Side-chain swaps in a minibinder against dihydrofolate reductase

The site on dihydrofolate reductase posed a mixed chemical problem. Nonpolar side chains from a helix and neighbouring strands lay among polar and charged groups, so a binder had to cover a greasy surface while accommodating both acids and bases. All structures and binding effects described here came from computational prediction, and none was measured in a laboratory.

Target sequence: MLGLIWAQGHDRAIGRDGAMAWHVPEDMAFFRTMTTGHPVIMGRKTWESLGEKYRPLPGRQNIVVTRNPGYFANGALLAPSVEEAYSLARMSAKAATGEDDPLVWVMGGGQIYAAALELADGVVVTDIDLEVPGADTFAPHIPFDWETVSSDPERGWHTSTNGTRYRMSVYRKKRSGFNPGGQIGH

Starting binder, 63 residues: KKFKLTKEQKKILKKFIKSENHLRIPAQFFFDMIGEKDLVEKVKDMNLKEAKEFLEEYIKERN

Predicted complex (target, then binder):
């Protein structure tokens, strides 16, 4: 199971100058709740943006996508692509837990989200009610053959302790065509 | 008659119960991922307390 998770401002902005353009503590806590106990896949730039005290993200197998085989990411595994990172994450989680189809998260950035969306089973999006002037990194569009599973709140917004409005949504892709158990899915 | 949760699934749900915010979306995501569509709808109107109590009972019933 591959899930993507991101927070976006207006117009799907996810970053500016290699950093997130907002601070929403409730979304940071939500991200930790969703991802802890699962492998997380990220690009090199996202890994480097975490800051040393947050690398590796605790309680999660960290996997860094890079084409540089000599890259050193202390406490992370390396993979040359999203596809290989996902394969590696599944093997690592299956060895640790025995799950045949473990949940794996992709946490950015924009090029990594775009590549991973082709493999994804679910997407979790936090919408941040802010304009991001000068944004240079964007989340992919959710394809029209995806459906909304849920939204929180159902209508309107949460308000952060800092006054920023935000909301979370879950999207799923309908599974089709492949089932490792020998059946073609819906 | 009830599904037996895997060790990992129990660990995930116990992690959600310890969360102090936004438990409903984690629970709905989990139930959707395991094909429990009726439970996705059942929790959509729950507040944090209601969702926490529901997950605690759900785990207990499938122990």
């Amino acid at each position: 199971m591959l899930g993507l998770i991101w927070a976006q401002g207006h117009d799907r902005a996810i970053g500016r100058d290699g950093a997130m353009a907002w601070h929403v503590p409730e979304d940071m806590a939500f991200f930790r709740t969703m991802t802890t106990g699962h492998p997380v896949i990220m690009g090199r730039k996202t890994w480097e943006s975490l800051g040393e005290k947050y690398r590796p993200l605790p309680g999660r197998q960290n996997i860094v996508v890079t084409r540089n085989p000599g890259y050193f990411a202390n406490g992370a595994l390396l993979a040359p692509s999203v596809e290989e990172a996902y394969s590696l994450a599944r093997m690592s989680a299956k060895a640790a837990t025995g799950e045949d189809d473990p949940l794996v998260w992709v946490m950015g950035g924009g090029q990594i989200y775009a590549a991973a969306l082709e493999l994804a089973d679910g997407v979790v999006v936090t919408d941040i009610d802010l304009e991001v002037p000068g944004a240079d990194t964007f989340a992919p569009h959710i394809p029209f053959d995806w459906e909304t599973v849920s939204s929180d709140p159902e209508r309107g917004w949460h308000t952060s302790t800092n006054g920023t409005r935000y909301r979370m949504s879950v999207y799923r892709k309908k599974r089709s065509g492949f089932n490792p158990g020998g059946q073609i899915g819906h | 008659k009830k599904f037996k949760l895997t060790k990992e699934q129990k660990k995930i749900l116990k992690k959600f119960i310890k969360s102090e915010n936004h438990l409903r979306i984690p629970a709905q995501f989990f139930f959707d991922m395991i094909g429990e569509k009726d439970l996705v709808e059942k929790v959509k109107d729950m507040n944090l307390k209601e969702a926490k109590e529901f997950l605690e009972e759900y785990i207990k019933e499938r122990n």

A script chose the swaps, all in the binder. Each variant was built on and compared with the baseline, the best design up to that point.

1. E8→T/R24→N was predicted to impair binding. In the starting design, E8 in the binder's first helix had rested against target T97 and E99. R24 in its second helix had formed a salt bridge with target D152 and a hydrogen bond to the S151 backbone. Neutral asparagine could not supply that charge pairing, but the variant had no reliable placement, leaving the cause uncertain.

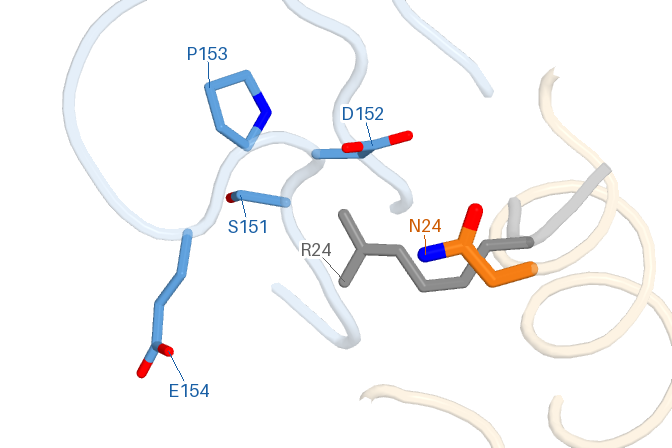
R24→N near target S151, D152 and E154, with the old side chain gray, the new one orange and target residues blue. The close-ups each come from a single predicted structure, whose polar contacts are dashed; the text counts only contacts that most of the models share.

2. With D32→A/K37→D, predicted affinity increased greatly. K37, in the binder's third helix, had placed a positive charge near target R172, whereas aspartate formed salt bridges with both R172 and R175. In the second helix, A32 gave up the old aspartate's bridge to R172 but kept contact with target V149 and made a backbone hydrogen bond to R172. Turning repulsion into attraction plausibly helped, although the swaps were not tested separately. Both entered the baseline.

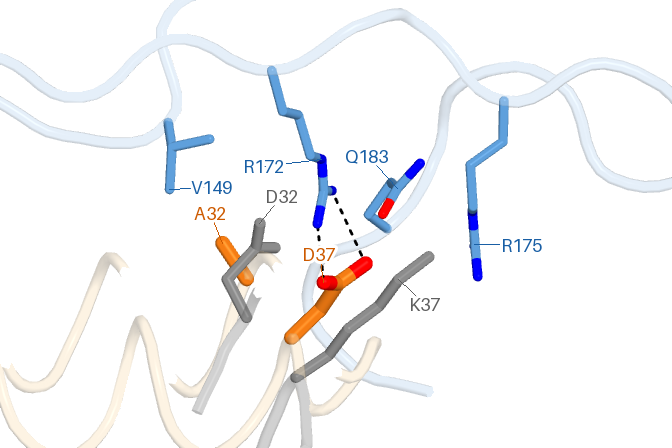
D32→A/K37→D beside target V149, R172 and R175.

3. Predicted binding was weaker for E8→D/F16→Y/S19→D/R24→L. The shorter D8 lost hydrogen bonds to target H38 and the L103 backbone while remaining near the like-charged E99. L24 made no lasting contact, forfeiting the bridge to target D152. Y16 kept target M34 but left T33, which the binder's loop residue D19 now hydrogen-bonded. That gain apparently did not offset the losses.

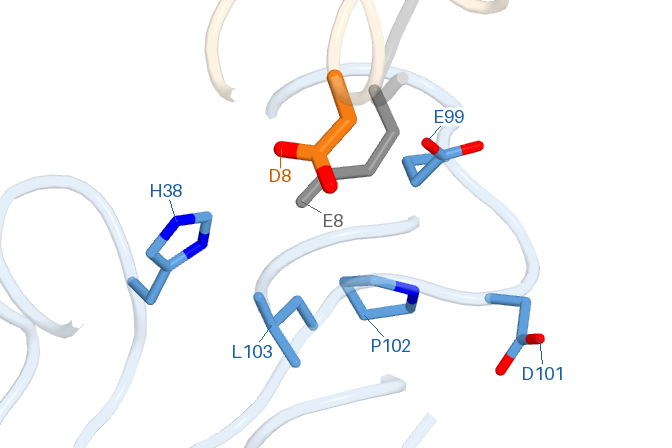
E8→D near target H38, E99, P102 and L103.

4. E8→R/F16→K/R24→P/F29→A was predicted to destabilize the complex severely. F29, in the second helix, had nestled among target M34, L103, W105, V124 and V170, while alanine reached only F30 and M34. R8, K16 and P24 held no persistent contacts, and the binder shifted position. Removing the ring from this hydrophobic pocket was a likely cost, though the other swaps could have contributed.

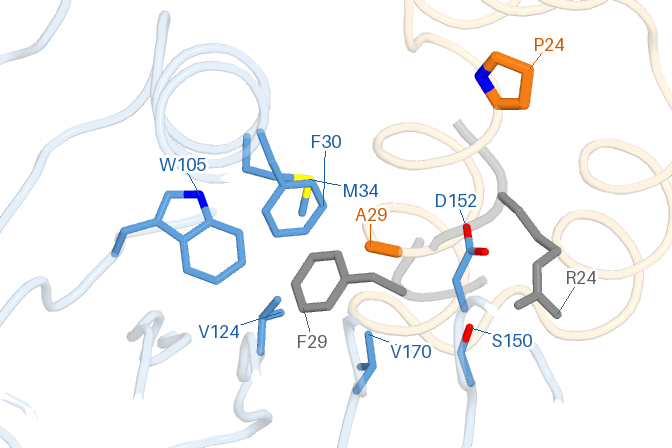
F29→A/R24→P with target F30, M34, W105, V124, D152 and V170.

5. For R24→F/P26→Y, predicted affinity decreased sharply. F24 offered neither the charge nor the hydrogen bond that arginine had given target D152 and S151. The compact P26, in the second helix, had lain against target F30 and M34, but tyrosine retained only M34. Binder H22 also lost its contacts with target H158 and Y166, suggesting that the disturbance spread into the neighbouring loop.

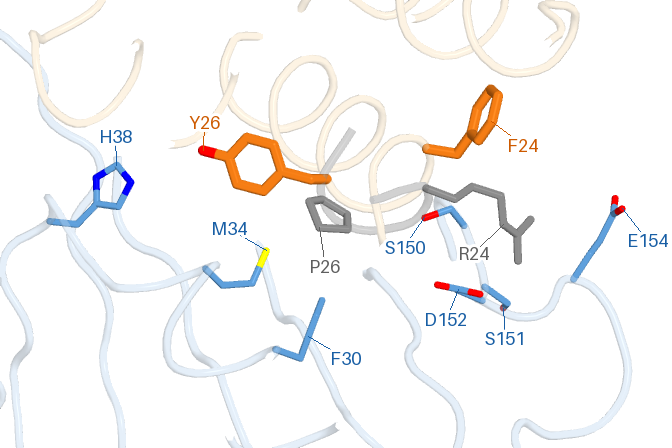
P26→Y/R24→F near target F30, M34, S151 and D152.

6. E8→Q/K15→R/N21→S/D37→S was expected to hurt. S37 merely grazed target R172, without either of aspartate's salt bridges. Q8 shed the charge conflict with target E99, but also the hydrogen bonds to H38 and L103. In the first helix, R15 leaned on target T36 and G37 in place of lysine's hydrogen bonds, while S21 lost a marginal loop contact. The missing salt bridges offered one plausible explanation.

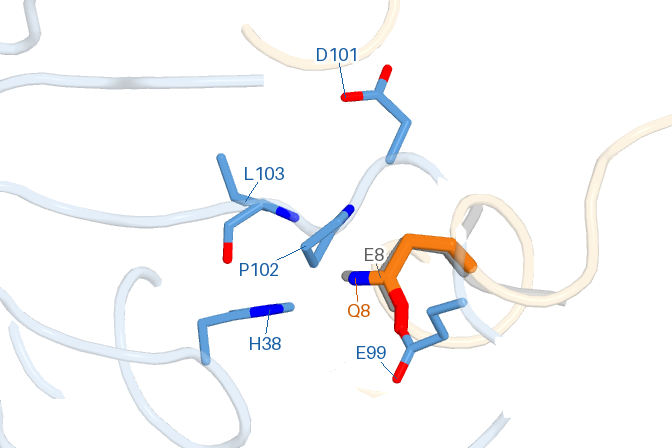
E8→Q beside target H38, E99, P102 and L103.

7. Predicted binding was much weaker with H22→L/A32→Y. H22 had sat against target H158, Y166 and M168 and hydrogen-bonded to Y166, which a leucine side chain could not do. Tyrosine added considerable bulk where A32 had met target V149. Either swap might have been responsible, since the model found no dependable binding arrangement.

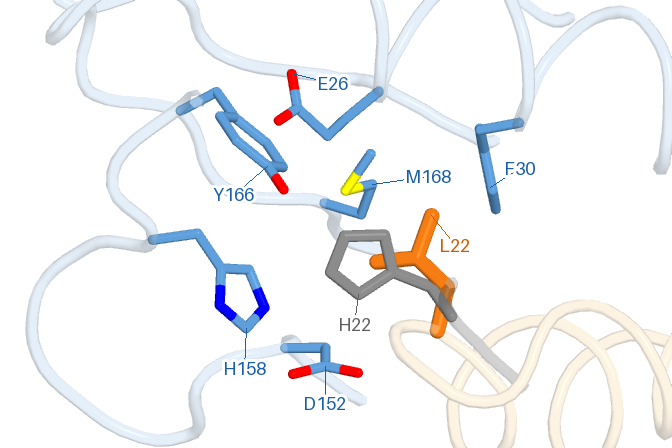
H22→L near target H158, Y166 and M168.

8. F16→L/R24→F was predicted to impair binding substantially. L16, in the first helix, failed to maintain phenylalanine's contacts with target T33 and M34, and F24 again found no stable partner. As in variant 5, binder H22 left target H158 and Y166 for F30. This recurrence suggested that phenylalanine at position 24 unsettled the adjacent loop.

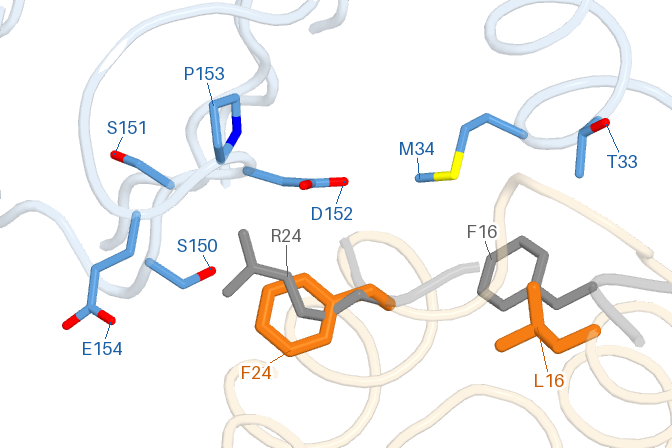
R24→F/F16→L with target T33, M34, S151 and D152.

9. A large decrease in predicted affinity followed S19→R/F29→W. R19 lay against target T33 and T36, where serine had only brushed T33. W29 kept most of phenylalanine's partners, lost target V170 and reached M1, G3, G122 and V123. Meanwhile binder E8 lost target H38 and P102 and approached the like-charged D100. The broader contacts did not explain the decline, though the larger ring may have altered how the binder sat.

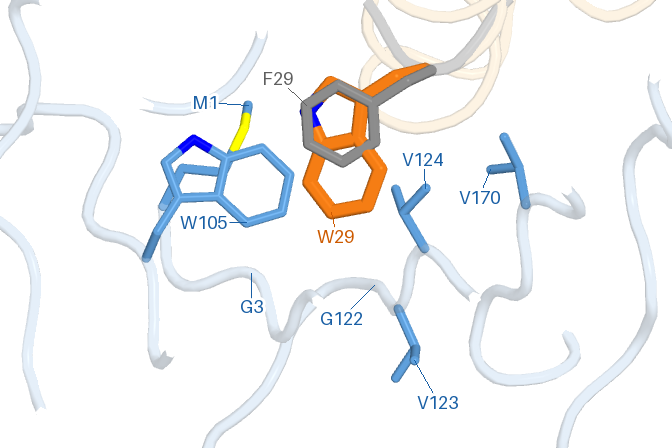
F29→W among target M1, G3, W105, G122, V124 and V170.

10. E8→Y/D37→R was predicted to destabilize the complex. Y8 preserved the hydrogen bonds to target H38 and L103 without glutamate's negative charge. R37 found a salt bridge with target E147, but gave up those to R172 and R175 and put a positive charge beside R172 again. That reversal was the likelier liability, although binder K11 and I12 also lost their contacts with target G37 and L103, respectively.

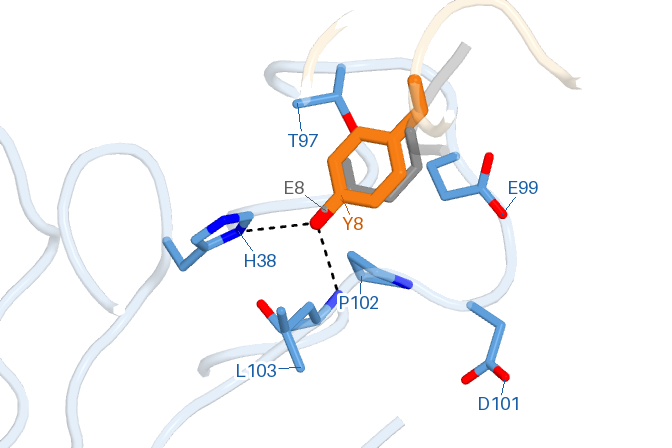
E8→Y near target H38, T97, E99, P102 and L103.

11. Predicted binding was stronger for E8→L/K15→Q/S19→A/N21→V. L8 rested on target P102 and removed an acid from beside E99, which now formed a salt bridge with binder K11. V21 settled against target E26, Q15 touched T36, and A19 remained marginal to T33. The hydrogen bonds of E8 and K15 were lost, so better charge pairing and packing may have outweighed them. No single swap could be credited, and all four joined the baseline.

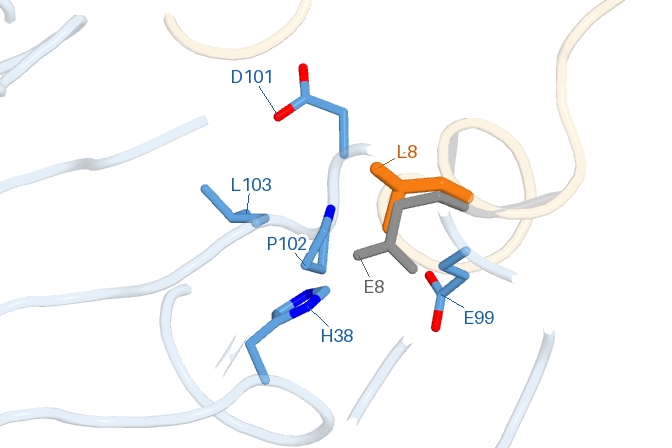
E8→L beside target H38, E99, P102 and L103.

12. L8→W/Q15→H/I25→R/D37→Y was expected to hurt badly. I25, in the second helix, had fitted against target F30, M168, V170 and the S150 to D152 stretch. Arginine brought charge to that partly hydrophobic surface, and tyrosine removed the acid facing target R172 and R175. W8 and H15 enlarged the side chains that had met target P102 and T36. No trustworthy structure of the complex emerged, so these explanations remained tentative.

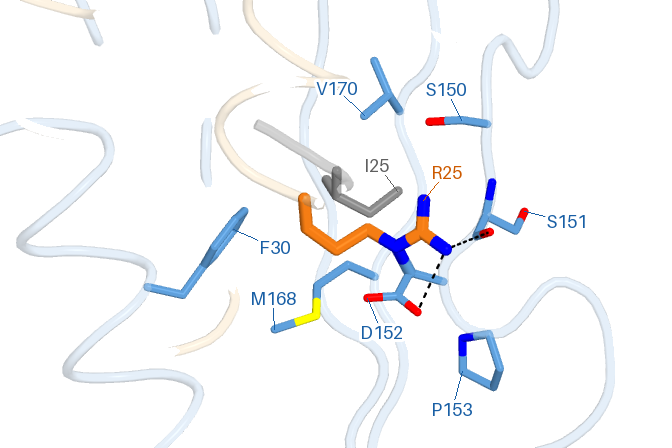
I25→R near target F30, S150, D152, M168 and V170.

13. Predicted affinity decreased steeply with I12→M/Q15→P/F16→Y/E36→R. M12 left target L103 and scarcely reached T33, P15 lost T36, and Y16 moved from M34 toward F30, hydrogen-bonding to its backbone. Binder position 36 had no sustained contact before or after. The bridge from binder K11 to target E99 also disappeared. Proline, which lacks a backbone amide hydrogen, may have distorted the first helix.

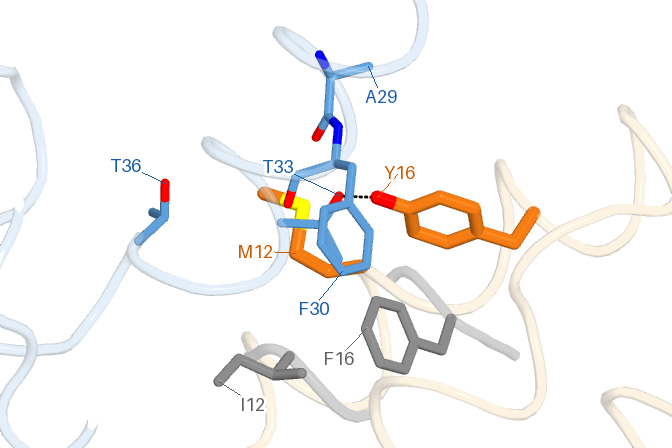
F16→Y/I12→M near target A29, F30, T33 and T36, with the old binder overlaid on the new pose.

14. K1→M/I12→M left predicted binding essentially unchanged. The binder's first residue made no lasting contact in either form. M12 preserved isoleucine's contact with target L103 and also reached target M1. Methionine thus appeared tolerable here, suggesting that it had not by itself caused the decline in variant 13. The baseline was retained.

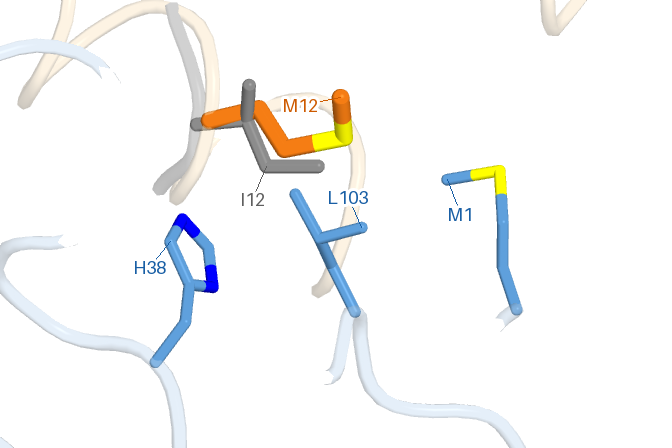
I12→M beside target M1, H38 and L103.

15. Q15→K/A32→D was predicted to impair binding markedly. K15 touched target T36 much as glutamine had. D32 regained its salt bridge with target R172, but binder D37 lost its own bridge to that residue, and binder I12 moved from target L103 to H38. The two aspartates may have competed for one arginine, though the lysine's contribution was not separated out.

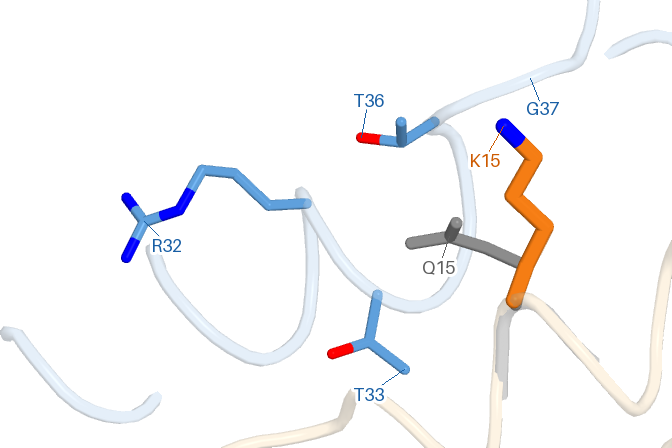
Q15→K near target R32, T33, T36 and G37.

The best design was variant 11, carrying E8→L/K15→Q/S19→A/N21→V/D32→A/K37→D. Its interface was modelled with confidence, and its predicted binding was much stronger than that of the starting design.

Final binder: KKFKLTKLQKKILKQFIKAEVHLRIPAQFFFAMIGEDDLVEKVKDMNLKEAKEFLEEYIKERN

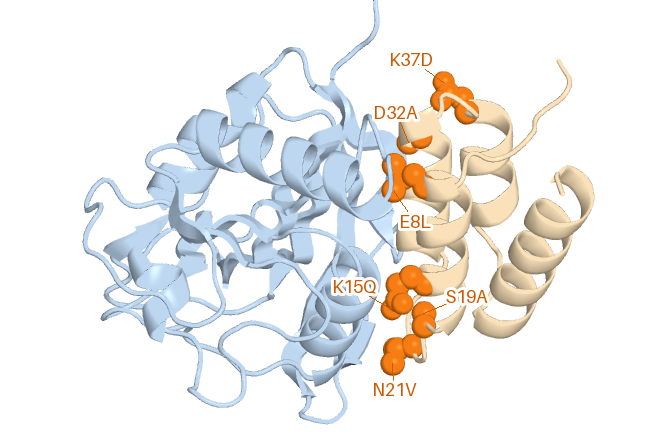
The final complex, with the target pale blue, the binder pale orange and side chains that differed from the start as orange spheres.

The predictions favored a hydrophobic centre with matched charges around it, although most positions were varied only in combination. Binder F29 occupied the pocket of target M34, L103, W105, V124 and V170, supported by I25 and a compact P26 against target F30, and by F16 against target T33 and M34. Around these, the preferred arrangement had arginine at binder position 24 for target D152, histidine at 22 for target Y166, and aspartate at 37 for target R172 and R175, with a small neutral residue at 32. Along the first helix, it had leucine at 8 against target P102, lysine at 11 for target E99, and isoleucine or methionine at 12 against target L103.

The changes to avoid, judging by the variants predicted to bind less well, were replacing binder R24, removing the acid at 37 or adding a second at 32, and shrinking or enlarging F29. Charge at 25, bulky rings at 26 or 32, and proline at 15 were also disfavored in the combinations tried.